# Nanobody variants against a Bacillales MpsC domain protein

The nanobody covered a surface of helices and adjoining loops, mixing hydrophobic and acidic side chains, on the Na+-translocating membrane potential-generating system MpsC domain-containing protein from Bacillales. All structures and changes in binding were computed, and none was checked by experiment.

Target sequence: MNTIDTHTKEQQFSNLVRSYRKEYVGKGPNSIRVSFKDNWAIAHMTGVLSKVESFYLNDKRNESMLHYTRTEKIKQMYKEIDVNEMESLVGAKFVKLFTDIDLNDDEVISIFVFDKSIE

Starting nanobody sequence: EVQLVESGGGVVQPGGSLRLSCAASGFIFSYRGMYWYRQAAGIERELIAYIGVLGSTYYVDSVKGRFTISRDNSENTMYLQMNSLRAEDTGLYYCARGKGPTGLSRDYRLEDLHWGQGTLVTVSS

Folding the sequences together gives this model.
């Protein structure tokens, strides 16, 4: 193996995602696992909600706002920040993020889409 | 509305030190990677250091070990600590914002960066 293998890059990518979320959201996930497939980095995360957000879930009127915050605002964040560290790691240009959250299970699936294969 | 204001330049003897600052406004500082460039008389601007949004750094070989780039996102300020200064470090030092010449970004162009006005560093014996 004369290059960093895919497993090592997946671990490094998960560390970048933790760092982006810690810096720009304020809290990283309790757990994260990343898998590369073609031009996708697929992140499965649990425990992403803060204590304040979990408290707000006790009121059903807040569910739509929390869902929006944990989907559309996260996508907007990755569009607006400079992701050079992520792109340098995988050797490709970041295109877009797909992401959704199950608020009751505190579980997120995110797919980072790149402009070419990252495997 | 984007403003970058460099400060901290001056005259120093070889072997001396200076600390440059770049105060930023008009954008979300913590979202952008930041650059230091320098320009000697009669030469085009050259990249000397970069700092990413997560704190990764890059230095050209001529300044490695002597210069340290850092950032304070709470103060919207980037710094360049310059030690062991040499006569060839003399020039106008600029901070810049935007995508720059990091590994795989092919769309980087100097004209696409936002620039400050520069701060002059003179290293003379």
């Amino acid at each position: 193996m004369n290059t960093i293998d895919t497993h090592t890059k997946e671990q490094q990518f998960s560390n970048l995602v933790r760092s982006y979320r810690k810096e720009y959201v304020g809290k990283g996930p309790n757990s994260i696992r990343v898998s590369f497939k073609d031009n996708w980095a697929i992140a499965h995360m649990t425990g992403v909600l803060s204590k304040v957000e979990s408290f707000y879930l006790n009121d059903k009127r807040n569910e739509s706002m929390l869902h929006y915050t944990r989907t559309e605002k996260i996508k907007q964040m990755y569009k607006e920040i400079d992701v050079n560290e992520m792109e340098s790691l995988v050797g490709a240009k970041f295109v877009k993020l797909f992401t959704d959250i199950d608020l009751n299970d505190d579980e997120v699936i995110s797919i980072f889409v790149f402009d070419k294969s990252i495997e | 509305e984007v403003q970058l204001v460099e400060s901290g330049g001056g005259v120093v003897q070889p072997g001396g030190s200076l600390r440059l600052s770049c105060a930023a406004s008009g954008f979300i500082f913590s979202y952008r990677g930041m650059y230091w460039y320098r320009q000697a008389a009669g030469i085009e601007r050259e990249l000397i250091a970069y700092i990413g949004v997560l704190g990764s750094t890059y230095y050209v070989d001529s300044v490695k070990g002597r210069f340290t780039i850092s950032r304070d996102n709470s103060e919207n300020t980037m710094y360049l600590q310059m030690n062991s200064l040499r006569a060839e470090d003399t020039g106008l030092y600029y901070c810049a914002r935007g995508k720059g010449p990091t590994g795989l970004s092919r769309d980087y162009r100097l004209e696409d960066l936002h620039w400050g006005q520069g701060t002059l560093v003179t290293v003379s014996s």

Residues were numbered sequentially along each chain, without an antibody numbering scheme. In the starting model, the binder's CDR1 lay against target Tyr24 and Glu80 to Asp82. CDR2 hydrogen-bonded to target Asn84 and Glu85 and reached the helix bearing Tyr20, while CDR3 met target Gly91 and Lys93. Each candidate was compared with the parent sequence, the best design up to that point.

## 1. Tyrosine in place of Leu54

With tyrosine in place of Leu54 in CDR2, the model predicted greatly impaired binding. Leucine had rested against target Leu16, Ser19, Tyr20 and Glu85, with a backbone hydrogen bond to Glu85. The variant could not be placed reliably, so its contacts were unknown, but the rigid ring may have been too bulky for this site.

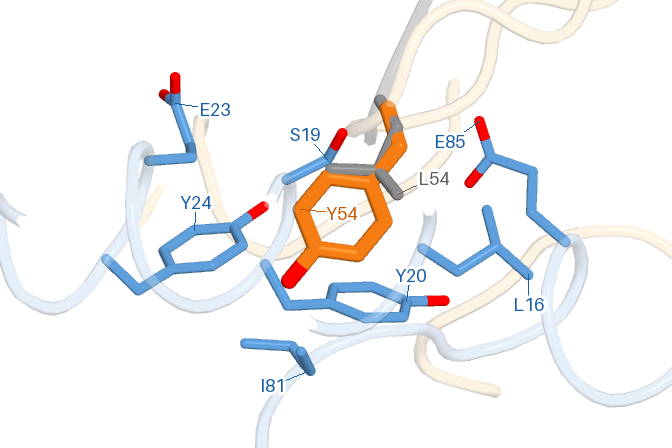
Tyrosine (orange) in place of Leu54 (gray), overlaid on the parent's pose, with target residues including Leu16, Ser19, Tyr20 and Glu85 in blue. Each close-up shows one of several predicted models, with close polar atoms joined by dashes; a bond that most other predictions lack is treated as absent in the text.

## 2. Asparagine in place of Gly33

When asparagine was introduced in place of Gly33 in CDR1, predicted binding was essentially unchanged. Asparagine kept the backbone hydrogen bond to target Asp82, leaned against that residue and bonded to target Asn84, while binder Arg32 gained a salt bridge to Asp82. Binder Tyr50 lost its bond to Asn84, however, and Val53 lost contacts with target Tyr24 and Glu85. Gains and losses apparently cancelled, and the edit was not kept.

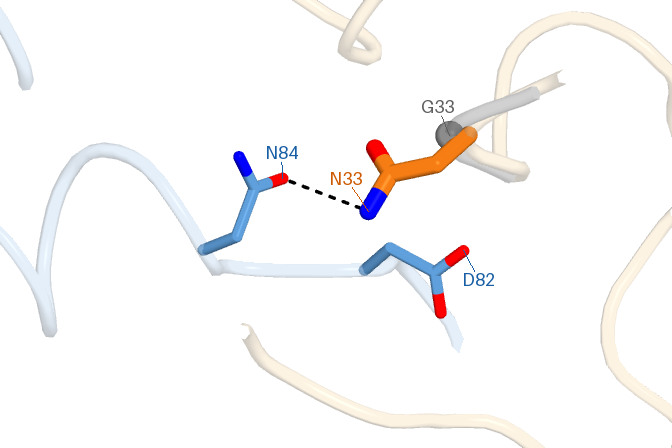
Asparagine in place of Gly33, beside target Asp82 and Asn84.

## 3. Serine in place of Thr102, isoleucine in place of Ser105

Serine in place of Thr102 with isoleucine in place of Ser105, both in CDR3, was computed to be beneficial. Threonine had only grazed target Asn84, whereas serine hydrogen-bonded to target Glu87. Position 105 made no lasting contact in either form. Binder Gly103 gained a backbone bond to Asn84, and Leu104 shifted from target Gly91 to Glu87. The loop may have seated better, although neither edit could be credited alone. Both entered the parent sequence.

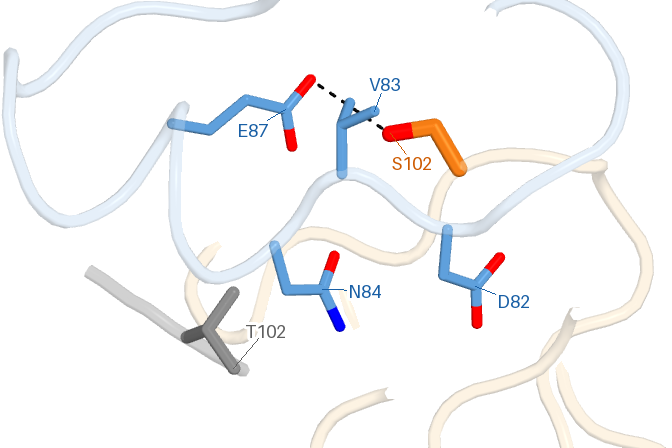
Serine in place of Thr102 near target Asn84 and Glu87, with the earlier binder overlaid on the new pose.

## 4. Threonine in place of Tyr50

The candidate with threonine in place of Tyr50 in CDR2 was predicted to bind far worse. Tyrosine had both pressed against target Asn84 and hydrogen-bonded to it. No dependable pose emerged for the variant, but threonine was probably too short to supply either interaction.

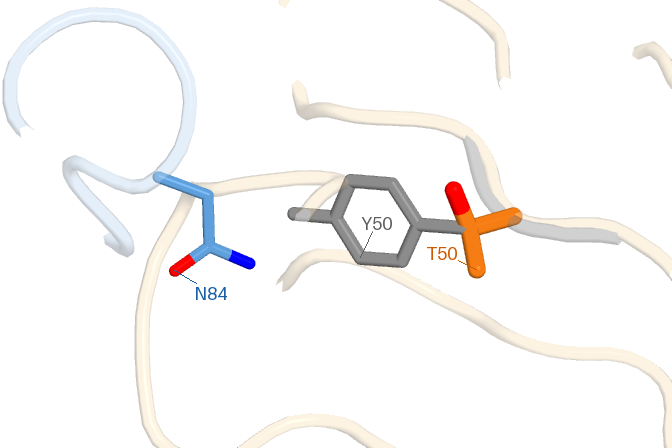
Threonine in place of Tyr50, overlaid on the parent's pose beside target Asn84.

## 5. Glutamate in place of Gly100

For glutamate in place of Gly100 in CDR3, the model indicated improved binding. Neither residue touched the target consistently, so contacts did not explain the gain. Replacing a flexible glycine may have restrained the loop. The edit was carried forward.

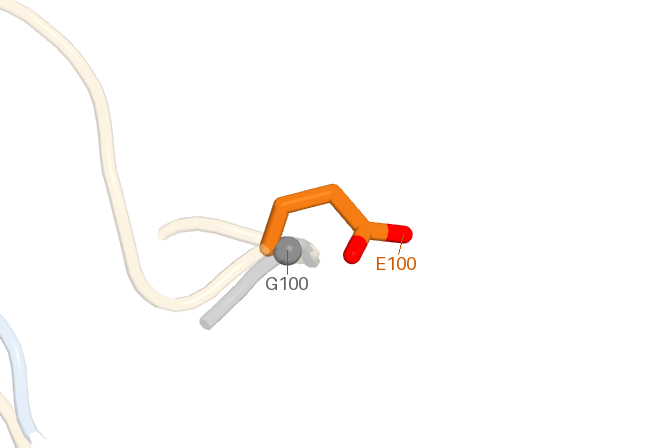
Glutamate in place of Gly100, with no target residue close enough to draw.

## 6. Leucine in place of Tyr108

Introducing leucine in place of Tyr108 in CDR3 brought a predicted improvement. This position had no stable target contact before or after, leaving an indirect effect on loop shape as one possible cause. Leu108 joined the parent sequence.

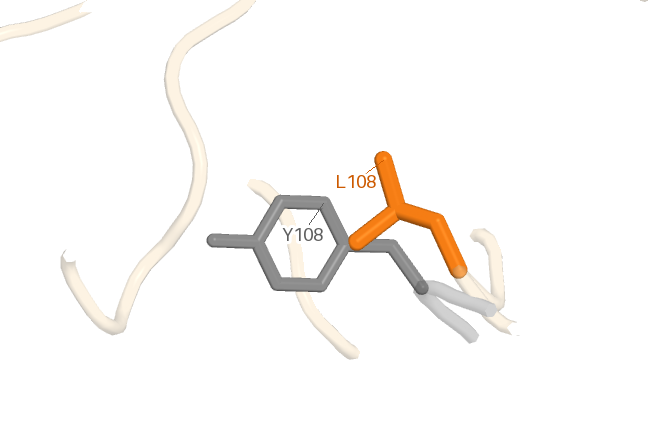
Leucine in place of Tyr108, with no target residue in drawing range.

## 7. Valine in place of Tyr31, serine in place of Gly103

Valine in place of Tyr31 in CDR1 with serine in place of Gly103 in CDR3 was modelled as strongly detrimental. Valine preserved the main-chain bond to target Asp82 and contact with Tyr24 and Ile81, but no longer reached Glu80. Serine retained glycine's backbone bond to target Asn84 and lost that to Glu87. Binder Pro101 lost its main-chain bond to target Val83, although binder Tyr35 and Ser102 gained hydrogen bonds. Either the missing ring or a disturbed CDR3 could have been responsible.

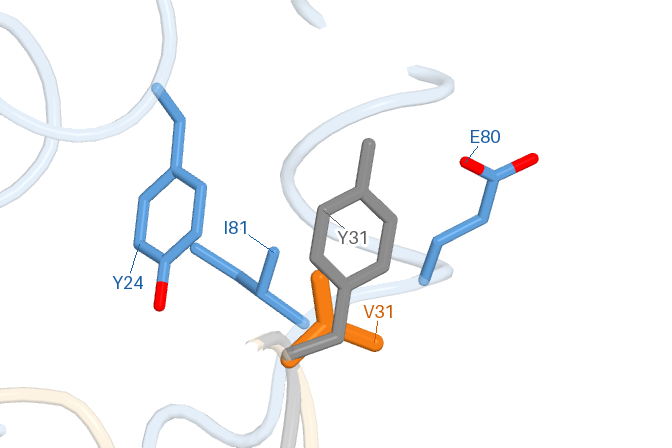
Valine in place of Tyr31, beside target Tyr24, Glu80 and Ile81.

## 8. Proline in place of Arg109, phenylalanine in place of Leu113

The candidate with proline in place of Arg109 and phenylalanine in place of Leu113 was expected to bind worse. Neither CDR3 position engaged the target steadily in either form, but binder Gly55 lost its backbone bond to target Glu85. Proline's constraint or the larger ring may have reshaped the loop, though direct contacts offered little explanation.

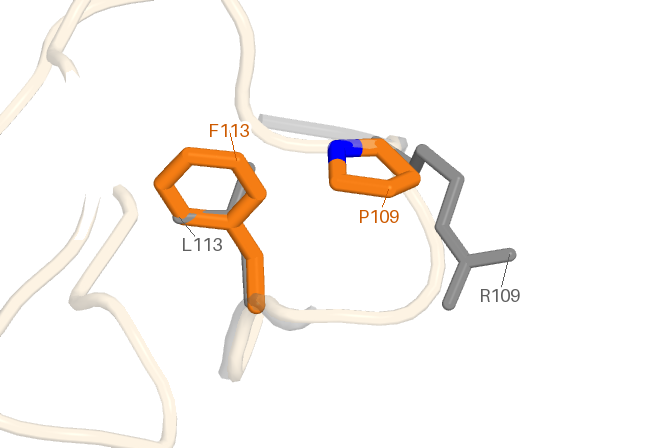
Proline in place of Arg109 and phenylalanine in place of Leu113, with no target residue near enough to show.

## 9. Threonine in place of Leu54

For threonine in place of Leu54, the model predicted impaired binding. Threonine kept leucine's contacts with target Ser19, Tyr20 and Glu85 and added a hydrogen bond to Glu85. Although other contacts also formed, binder Gly55 and Ser56 lost their backbone bonds to Glu85, and Tyr50 no longer pressed against target Asn84. A small, polar, beta-branched residue seemed to support this turn less well than leucine.

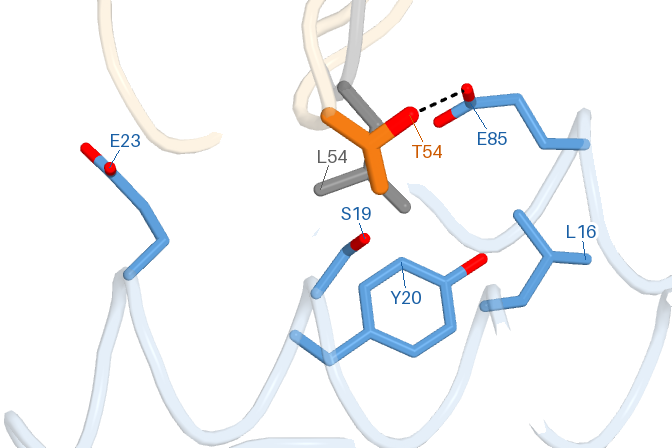
Threonine in place of Leu54, among target Leu16, Ser19, Tyr20, Glu23 and Glu85.

## 10. Phenylalanine in place of Leu54, arginine in place of Ser56

With phenylalanine in place of Leu54 and arginine in place of Ser56, the computed verdict was weaker binding. The ring spread along the target helix, adding Leu16, Glu23 and Tyr24, but no longer rested against Glu85. Arginine exchanged serine's hydrogen bonds to Glu85 for a salt bridge, and binder Gly55 lost its backbone bond there. The added surface and charge pairing apparently did not compensate, though the edits were not separated.

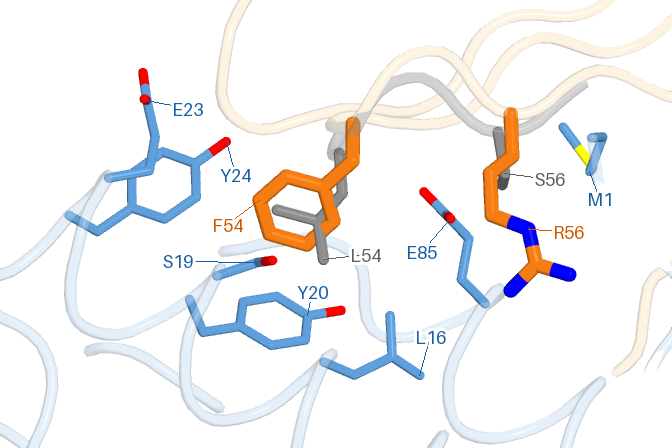
Phenylalanine in place of Leu54 and arginine in place of Ser56, with target residues including Leu16, Tyr20, Tyr24 and Glu85.

## 11. Alanine in place of Gly103, asparagine in place of Asp107

Alanine in place of Gly103 with asparagine in place of Asp107 was computed to be detrimental. Asp107, initially paired with target Lys93, had no persistent contact in this parent, nor did asparagine. Alanine, like serine earlier, kept the backbone bond to target Asn84 and lost that to Glu87. Binder Ser102 gained bonds, but Pro101 and Leu104 lost contacts with target Val83 and Gly91, respectively. This suggested that the turn suited glycine, although position 103 was never edited alone.

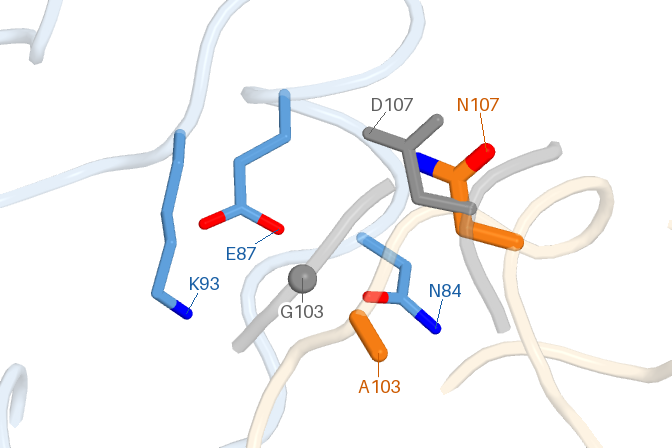
Alanine in place of Gly103 and asparagine in place of Asp107, with target Asn84, Glu87 and Lys93.

## 12. Tryptophan in place of Ser30

The candidate with tryptophan in place of Ser30 in CDR1 was predicted to bind less well. The indole lay against target Glu23, Tyr24, Met77 and Ile81, but serine's backbone bond to Tyr24 disappeared. Binder Tyr31 and Val53 also left Tyr24 while gaining other contacts. The large ring probably displaced its neighbours.

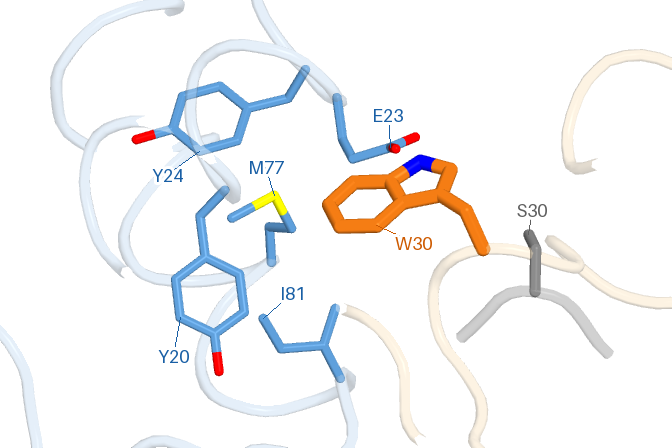
Tryptophan in place of Ser30, among target Tyr20, Glu23, Tyr24, Met77 and Ile81.

## 13. Lysine in place of Glu100, alanine in place of Leu108

For lysine in place of Glu100 with alanine in place of Leu108, the model indicated impaired binding. Neither parent residue had a steady target contact. Lysine merely brushed target Asp82 despite their opposite charges, and alanine gained no partner. Binder Pro101 lost its bond to target Val83, and Leu104 left target Gly91, suggesting that one or both edits had shifted CDR3.

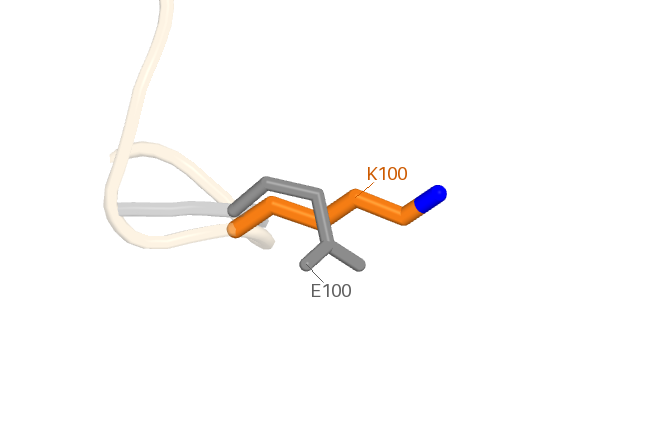
Lysine in place of Glu100, with no target residue close enough to draw.

## 14. Histidine in place of Ser56

When histidine was introduced in place of Ser56, predicted binding stayed about the same. Histidine reproduced serine's close contact and its backbone and side-chain hydrogen bonds with target Glu85, which likely explained the tolerance. The parent sequence was retained.

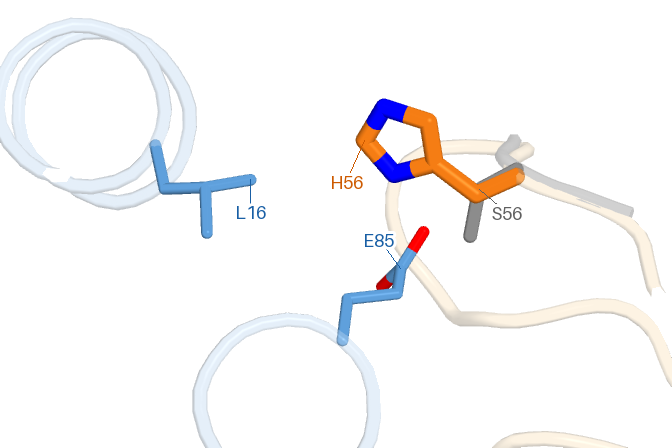
Histidine in place of Ser56, beside target Leu16 and Glu85.

## 15. Arginine in place of Ser30

Arginine in place of Ser30 was modelled as inconsequential. Unlike tryptophan, it preserved the backbone bond to target Tyr24 and added no contacts, suggesting that the main chain mattered most here. The edit was not adopted.

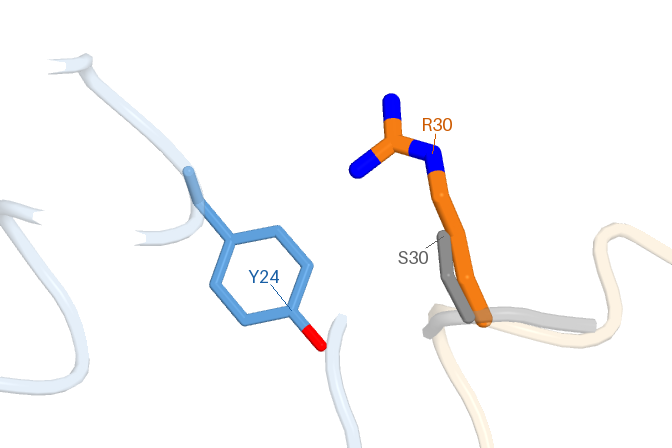
Arginine in place of Ser30, beside target Tyr24.

## The resulting design and the target's preferences

The best design was candidate 6, carrying Glu100, Ser102, Ile105 and Leu108. It was predicted to bind far better than the starting nanobody, with a confidently modelled interface.

Final sequence: EVQLVESGGGVVQPGGSLRLSCAASGFIFSYRGMYWYRQAAGIERELIAYIGVLGSTYYVDSVKGRFTISRDNSENTMYLQMNSLRAEDTGLYYCARGKEPSGLIRDLRLEDLHWGQGTLVTVSS

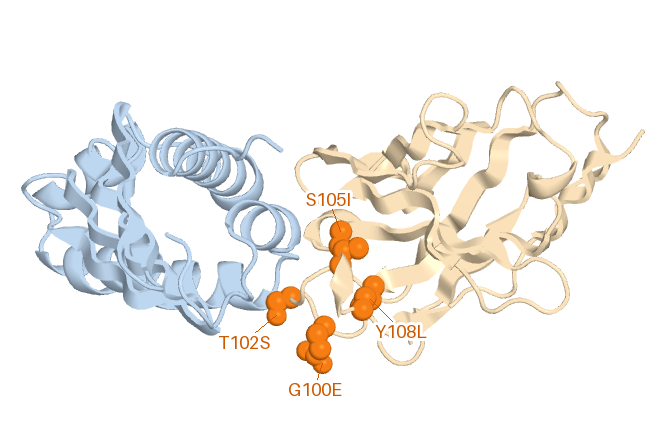
The whole final complex, with the target pale blue, the binder pale orange and side chains differing from the start as orange spheres.

The predictions favored a binder that hydrogen-bonded, largely through its backbone, to target Tyr24 and the stretch from Asp82 to Glu87. In CDR2, they favored a medium-sized aliphatic leucine at 54 against target Ser19 and Tyr20, a tyrosine at 50 reaching Asn84, and serine or histidine at 56 bonding to Glu85. In CDR1, serine or arginine suited position 30. Paired edits tentatively supported an aromatic Tyr31 and a glycine at 103.

In CDR3, the predictions favored Ser102 together with Ile105, along with Glu100 and Leu108, which appeared to act indirectly. They disfavored tyrosine or threonine at 54, threonine at 50 and tryptophan at 30, and more generally edits that gained side-chain contact at the expense of backbone hydrogen bonds.